The site on this target, a thioesterase domain-containing protein from Bacteroidota, poses a problem of backbone chemistry. It is mostly a β-strand, so a binder has to meet a row of amides and carbonyls with a strand of its own, while fitting side chains against small polar residues on one face of the sheet and largely hydrophobic ones on the other. The starting design is a 65-residue minibinder. Every structure and outcome here comes from computational prediction, and no binding has been measured.

Target sequence: MTNAHFKKLEKIYLNANINKVIYSNTEIIISKNYSEIKMPINEDYFHALNAIHGSVYFKILDDAAFFAAQSVVEDYMLLTASFNITFKMPVPNGWIKSKGKLLSVSEKEFNAEAKMYNSKNEIVAFGNGSFKKSKIPIDLIRD

Starting binder: SRHYAVVSAVRQGGDLTVNIKFFSDDDLEDEGMTLDQYVEREHRAFAAANGVTDLSKVRTAVFQL

This is the structural model for those sequences.
């Protein structure tokens, strides 16, 4: 895997409309078998009890695990086949950081985990995902 | 081909664990399963993965997408 592949994936992520518009202050770093996503907390992400909505946990955990897996796949974009999340703590302020790690690769399945931390470096959630190749070549995605 | 999501959840102490899995009629055909059989397998697999022996504590739902 080359540094050019990792930089291409980072651009693809940051240029996706949801990340440009809704989660616009997000940072991502991708390396072999690894990803890290950091995002400041915005009140626009809050549910009625003034902490980030469960969907934000899902997005940031899934994204980190996904790109940890995609770091070793240069031909086709992956798709999430399944994802498991354990929610530990609310996040009402500060920032979050999600660290993704590729765990295993089989013929048709990539398994990756992610751990999500608050600004006090406490684990607030963790997840595990299964990913499969789509029919969409990475080269068709413009950054 | 129809597409589905199966969602399972359990709360253990203060922790909430949720799993979502996406599948299609093609997956059902490949594994030789009905939709109900596939969903039941996922329900039991989720319980086992979380050390839950009482299946009634796990909530599972399936959605056609």
């Amino acid at each position: 895997m080359t540094n050019a592949h990792f930089k291409k994936l980072e651009k693809i992520y940051l240029n996706a409309n949801i990340n440009k518009v809704i989660y616009s202050n997000t940072e991502i770093i991708i390396s072999k078998n690894y990803s890290e996503i950091k995002m400041p907390i915005n009140e626009d992400y809050f549910h009625a009890l003034n902490a980030i909505h469960g969907s934000v946990y899902f997005k940031i955990l899934d994204d980190a695990a996904f790109f940890a897996a995609q770091s070793v796949v240069e031909d086709y974009m992956l798709l999430t086949a399944s994802f498991n999340i354990t929610f530990k703590m609310p996040v009402p302020n500060g920032w979050i950081k999600s660290k993704g790690k590729l765990l295993s690769v089989s013929e048709k399945e990539f398994n990756a985990e992610a751990k999500m931390y608050n600004s006090k470096n406490e684990i607030v959630a963790f997840g595990n995902g299964s990913f499969k190749k789509s029919k969409i070549p990475i080269d068709l995605i413009r950054d | 081909s129809r597409h589905y999501a199966v969602v399972s959840a359990v709360r253990q102490g203060g922790d909430l664990t949720v799993n979502i899995k996406f599948f299609s009629d093609d997956d059902l055909e490949d594994e030789g399963m009905t939709l109900d059989q596939y969903v039941e397998r996922e329900h039991r697999a989720f319980a086992a993965a979380n050390g839950v022996t009482d299946l009634s504590k796990v909530r599972t739902a399936v959605f056609q997408l």

The binder's second strand runs antiparallel to the target strand spanning T80 to F87. Binder L16, V18, I20 and F22 form backbone hydrogen bonds with target F87, I85, F83 and A81, respectively, and a target helix brings F58 alongside. On the other face, binder T17, N19 and K21 meet target T86, N84 and S82, while binder D15 lies against T86 and forms a salt bridge with K88 in the adjoining loop. Each mutant is compared with the parent, meaning the best design so far. All mutations are in the binder.

The first mutant is V62L, in the binder's third strand, where valine has no lasting contact with the target. On a quick pass, the prediction is that it helps binding. Leucine makes no lasting contact either, so the interface offers no explanation, though better packing within the binder is possible. V62L is carried forward.

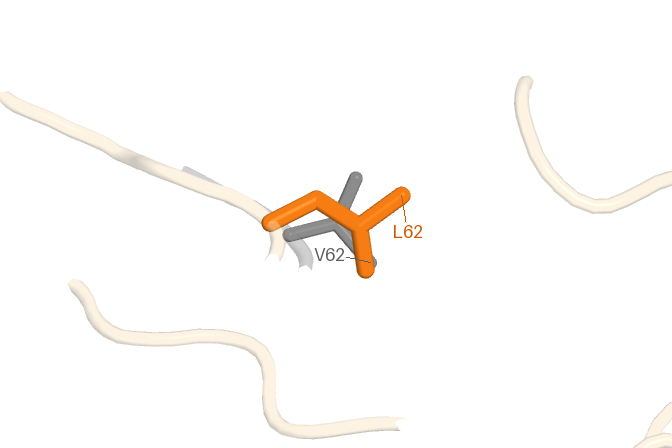
V62L, with no target residue near enough to draw; close-ups show the old side chain in gray, the new one in orange and target residues in blue. These views use one predicted model apiece and draw its polar contacts as dashes; only those that persist from model to model count as bonds in the text.

K21E comes paired with D30E. K21 rests against target S82, while D30, in the first helix, has no persistent target contact. Following these mutations, the modelled complex shows impaired binding. E21 only grazes A81 and S82, and E30 stays out of the interface. Reduced contact at 21 is a plausible cause, but this pair cannot separate the two. The parent stays.

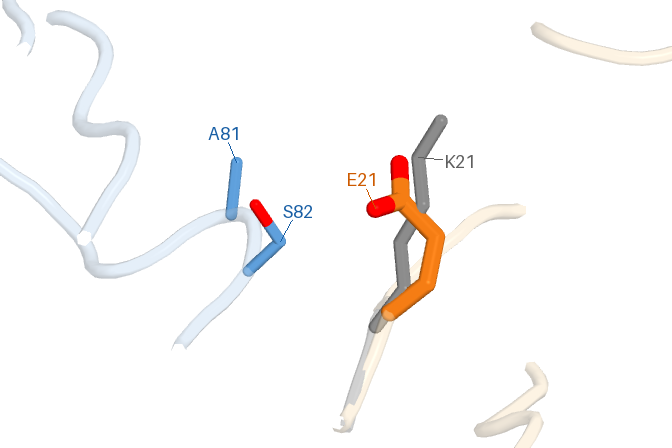
K21E beside target A81 and S82.

Next, V18W and F46Y enlarge a residue backbone-paired with target I85 and add a hydroxyl to one in the second helix that just brushes N84. The predicted hold on the target is much looser, and the pair is dropped. No reliable bound arrangement emerges. A tryptophan in the middle of the pairing strand may crowd the interface, although Y46 could also contribute.

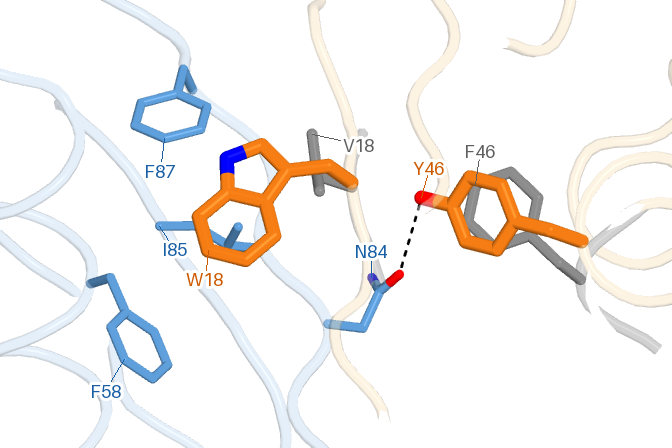
V18W and F46Y with target F58, N84, I85 and F87.

K21E is then tried alone, again replacing the lysine that lies against target S82. It weakens predicted affinity and is not kept. Glutamate once more merely skims A81 and S82, so D30E is not needed for a loss. Lysine's longer aliphatic stem may cover the serine better, or the charge reversal may be unfavorable.

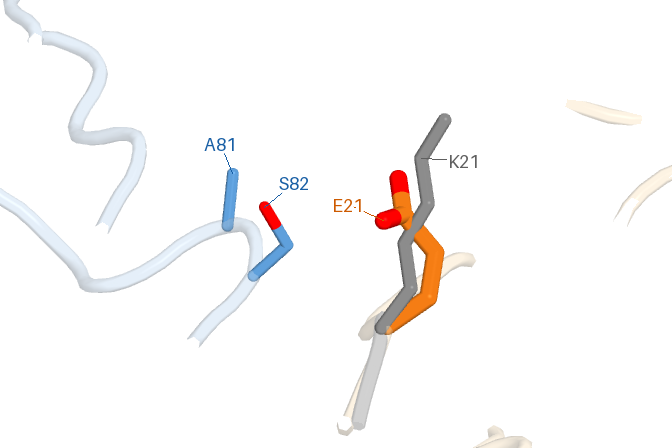
K21E next to target A81 and S82.

L16V and F22M alter both ends of the pairing. L16 bonds to the backbone of target F87 and packs against that residue, and F22 bonds to the backbone of A81. This mutant's computed affinity decreases sharply, so the parent stands. The model cannot place the binder with confidence. Both side chains stay hydrophobic, which suggests that hydrophobicity alone is insufficient at one end or both.

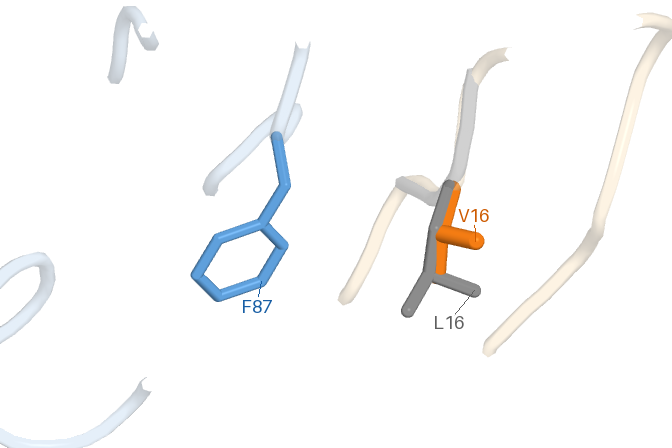
L16V beside target F87.

L16F and F22D change the same two residues, the partners of target F87 and A81. At first look, the pair seems to hurt predicted binding badly, and it is set aside. Again there is no dependable complex to inspect. Putting a short, charged side chain in place of a ring on the hydrophobic face could be costly, but the effect of F16 is mixed in.

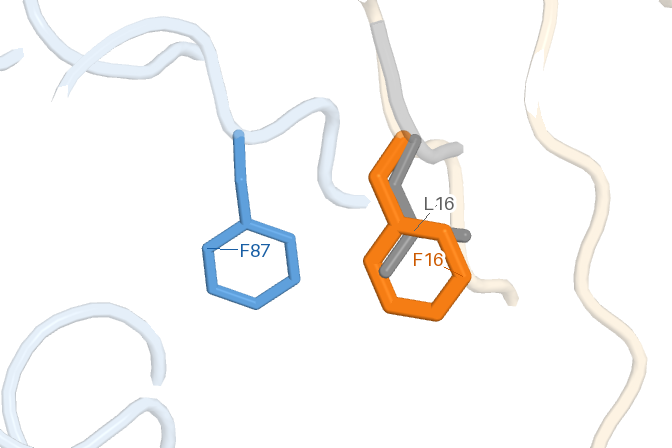
L16F beside target F87.

L16E and V18A replace the leucine lying against target F87 and the valine paired with I85. With both in place, the modelled complex shows improved binding. E16 keeps the backbone bond and the packing with F87, presumably through its methylene groups. A18 keeps the I85 pairing and adds a backbone hydrogen bond to N84. Elsewhere, binder F22 gains contact with T80, while D15 loses its packing on T86. A smaller residue at 18 may let the strands settle together, though neither mutation is isolated. Both enter the parent.

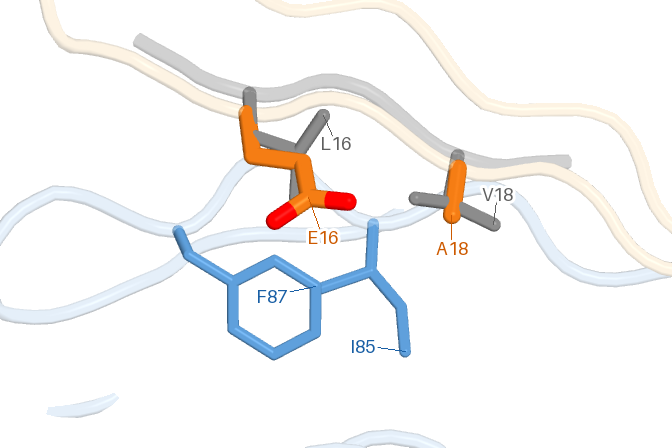
V18A and L16E with target I85 and F87.

The next mutant combines T17Q and I20V. T17 hydrogen-bonds to target T86, and I20 packs against F58 and F83 while pairing with the F83 backbone. The computed hold on the target is looser. Q17 touches T86 without the hydrogen bond, and V20 retains all of isoleucine's partners with one carbon fewer. The lost bond or thinner hydrophobic packing could be responsible. Neither mutation is retained.

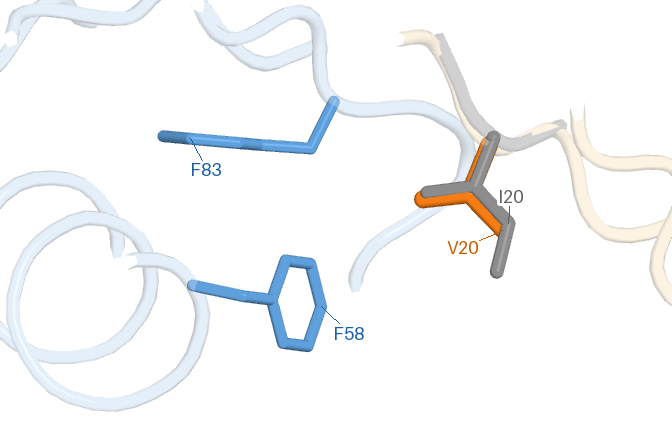
I20V with target F58 and F83.

S8N and T17K change a first-strand serine with no regular target contact and, again, the threonine bonded to T86. Together they improve predicted affinity. N8 remains outside the interface, and K17 packs against T86, so threonine's hydrogen bond appears dispensable. Binder D15 regains T86, and N19 adds hydrogen bonds to S82 and the F83 backbone. Meanwhile, the A18 bond to N84 disappears, as does the packing of I20 on F83 and K21 on S82. The richer network around N19 may outweigh those losses, but neither mutation can take sole credit. This mutant becomes the parent.

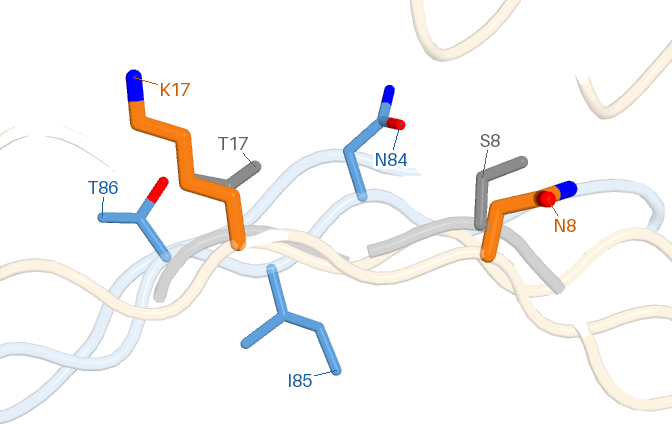
T17K and S8N, with target N84, I85 and T86.

K21L and F22I follow. In this parent, K21 only brushes target A81 and S82, while F22 packs against F58 and T80 and pairs with A81. The mutant's predicted affinity falls steeply, and it is discarded. L21 does pack on S82, and I22 keeps T80 and the backbone bond, but it misses F58. N19 also loses its bonds to S82 and F83. Isoleucine probably lacks the reach of the ring, with the disturbance at N19 perhaps adding to the cost.

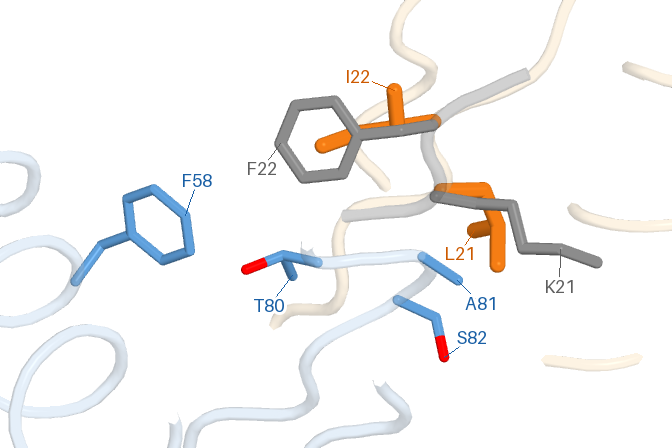
F22I and K21L with target F58, T80, A81 and S82.

E16L and A18V restore the starting residues at the positions paired with target F87 and I85, where E16 also packs against F87. A quick pass predicts that the reversal hurts binding, so E16 and A18 stay. Both backbone bonds survive, L16 lies against F87 and V18 now reaches it too, yet binder F22 loses F58. Extra bulk at this end may shift the strand enough to spoil packing at the other.

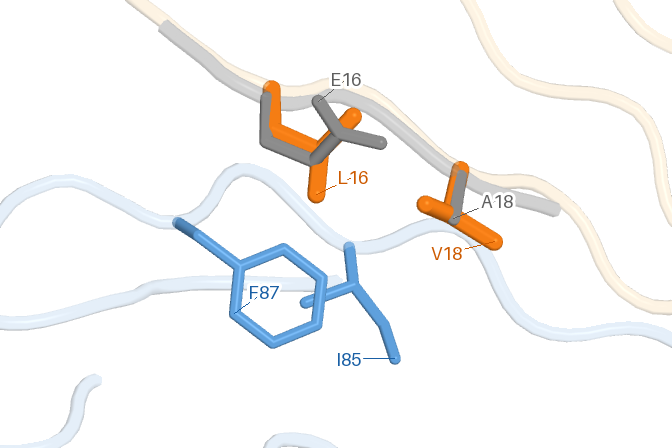
A18V and E16L with target I85 and F87.

A18R, on its own, puts a long, charged side chain where alanine has only its backbone bond to target I85. After this mutation, the modelled complex shows weaker binding. Arginine preserves the bond and adds packing against F87. The added contact apparently does not pay for fitting a bulky cation among hydrophobic residues. Alanine is kept.

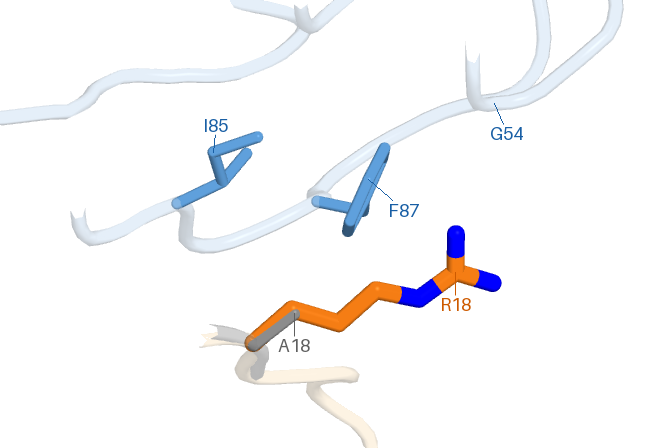
A18R with target G54, I85 and F87.

E16F swaps the glutamate that pairs with and lies against target F87 for an aromatic ring. The expected effect is a looser hold, and the parent is unchanged. F16 keeps both interactions, binder I20 gains a backbone hydrogen bond to S82, and K21 packs on S82 again. However, F22 loses F58, as it does when leucine and valine return at 16 and 18. That recurrence suggests the distant aromatic contact matters more than added hydrophobicity beside F87.

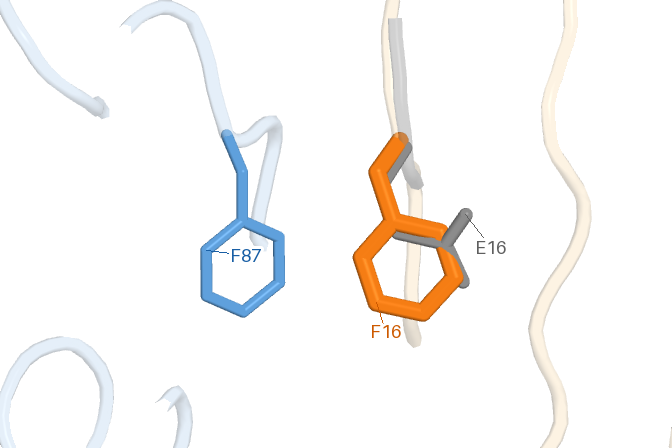
E16F beside target F87.

N19S and I20F act on the middle of the strand. N19 hydrogen-bonds to target S82, N84 and the F83 backbone and packs on N84, while I20 touches F58 and pairs with F83. The pair lowers predicted affinity and is not adopted. S19 holds only a hydrogen bond to N84, whereas F20 keeps isoleucine's contacts and adds I85. Serine is probably too short to replace the bridging amide, though the larger ring may carry its own cost.

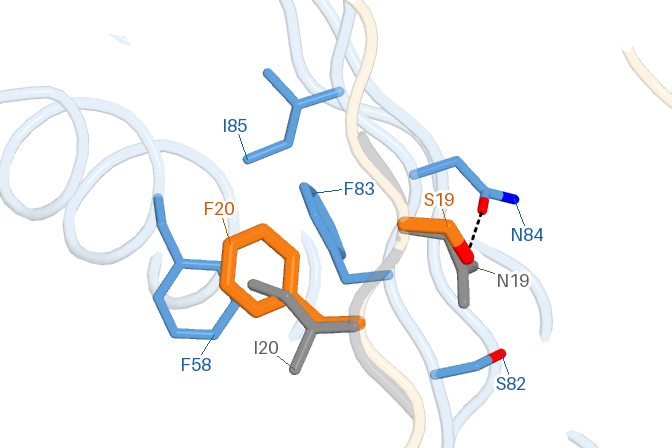
I20F and N19S with target F58, S82, F83, N84 and I85.

A18W and F22T enlarge the alanine paired with target I85 and remove the ring that sits against F58 and T80. Computed affinity for this mutant drops a long way, leaving the parent in place. W18 packs against G54, I85 and F87. T22 stays paired with A81 and hydrogen-bonds to the T80 backbone, but loses the ring's packing. Binder K21 regains S82, while N19 loses its bonds to S82 and F83. Tryptophan may be wedging the strands out of their best fit, but its effect cannot be separated from the missing ring.

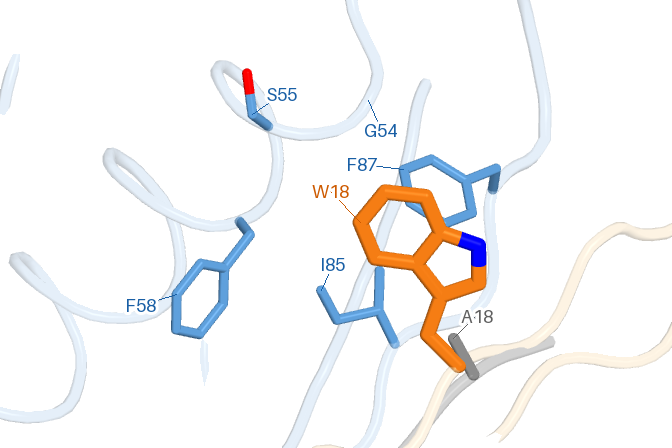
A18W with target G54, S55, F58, I85 and F87.

F22Q alone replaces the phenylalanine that packs against target F58 and T80. On this pass, the model indicates that binding suffers greatly, and F22 stays. Glutamine retains the A81 pairing and hydrogen-bonds to the T80 backbone, but packs on neither F58 nor T80. With no second mutation involved, this is direct evidence that the side chain at 22 matters, most likely because a polar bond cannot replace the ring's hydrophobic burial.

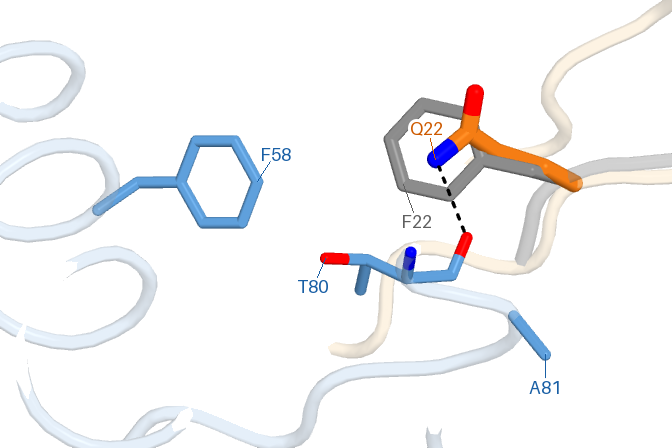
F22Q with target F58, T80 and A81.

A18E and F22Y add a carboxylate at the position paired with target I85 and a hydroxyl to the ring touching F58 and T80. Following the pair, modelled binding is severely impaired, and neither is kept. No trustworthy placement of the binder results. Both mutations bring polar groups to the hydrophobic face, and either could be at fault, so tyrosine's own effect remains unknown.

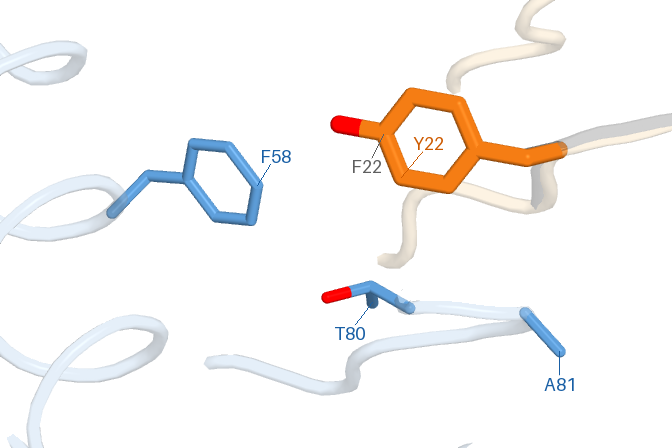
F22Y, overlaid on the parent's pose, with target F58, T80 and A81.

E16Q and F22I neutralize the glutamate against target F87 and again replace the ring against F58 and T80. The predicted hold is looser, and the parent stands. Q16 keeps the contacts of glutamate, while I22 keeps T80 and A81 but again misses F58, the likelier source of the loss. The setback is smaller than with K21L and F22I, and here the N19 bonds survive.

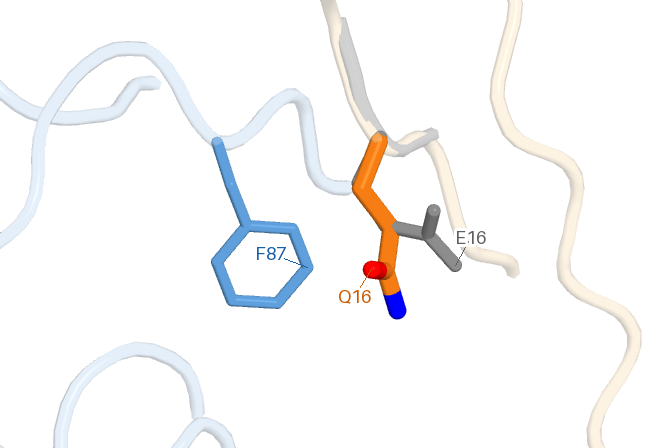
E16Q beside target F87.

The best design overall carries S8N, L16E, T17K, V18A and V62L. It is predicted to bind far better than the start, and its interface is modelled with confidence.

Final binder: SRHYAVVNAVRQGGDEKANIKFFSDDDLEDEGMTLDQYVEREHRAFAAANGVTDLSKVRTALFQL

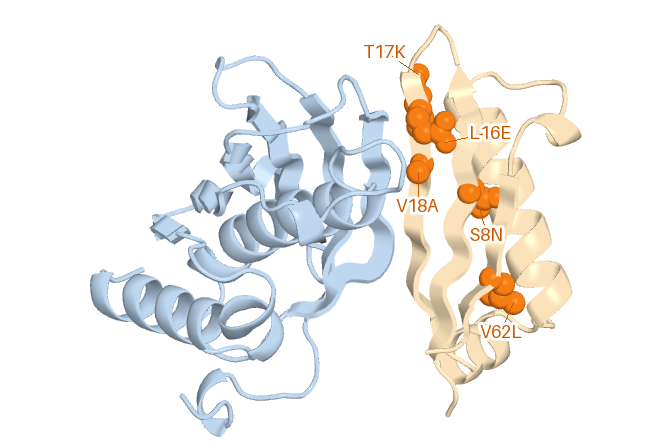
The final complex, with the target in pale blue, the binder in pale orange and side chains that differ from the start as orange spheres.

For this target, the predictions favor a strand whose positions 16, 18, 20 and 22 pair with the backbone of target F87, I85, F83 and A81. Phenylalanine at binder 22, packed against F58 and T80, is the clearest side-chain preference, since every mutant that replaces it fares worse, although only glutamine is tested alone. Isoleucine at 20 also covers F58, alanine suits 18, and glutamate at 16 does better than phenylalanine beside F87.

On the polar face, the predictions favor asparagine at binder 19, bridging target S82, N84 and the F83 backbone, and lysine over glutamate at 21. Lysine at 17 fits against T86, though its gain is shared with S8N. D15 supplies the salt bridge to K88 but is never varied. They argue against bulky or charged residues at 18, small or polar ones at 22, and added hydrophobic contact near F87 that comes at the expense of the ring on F58.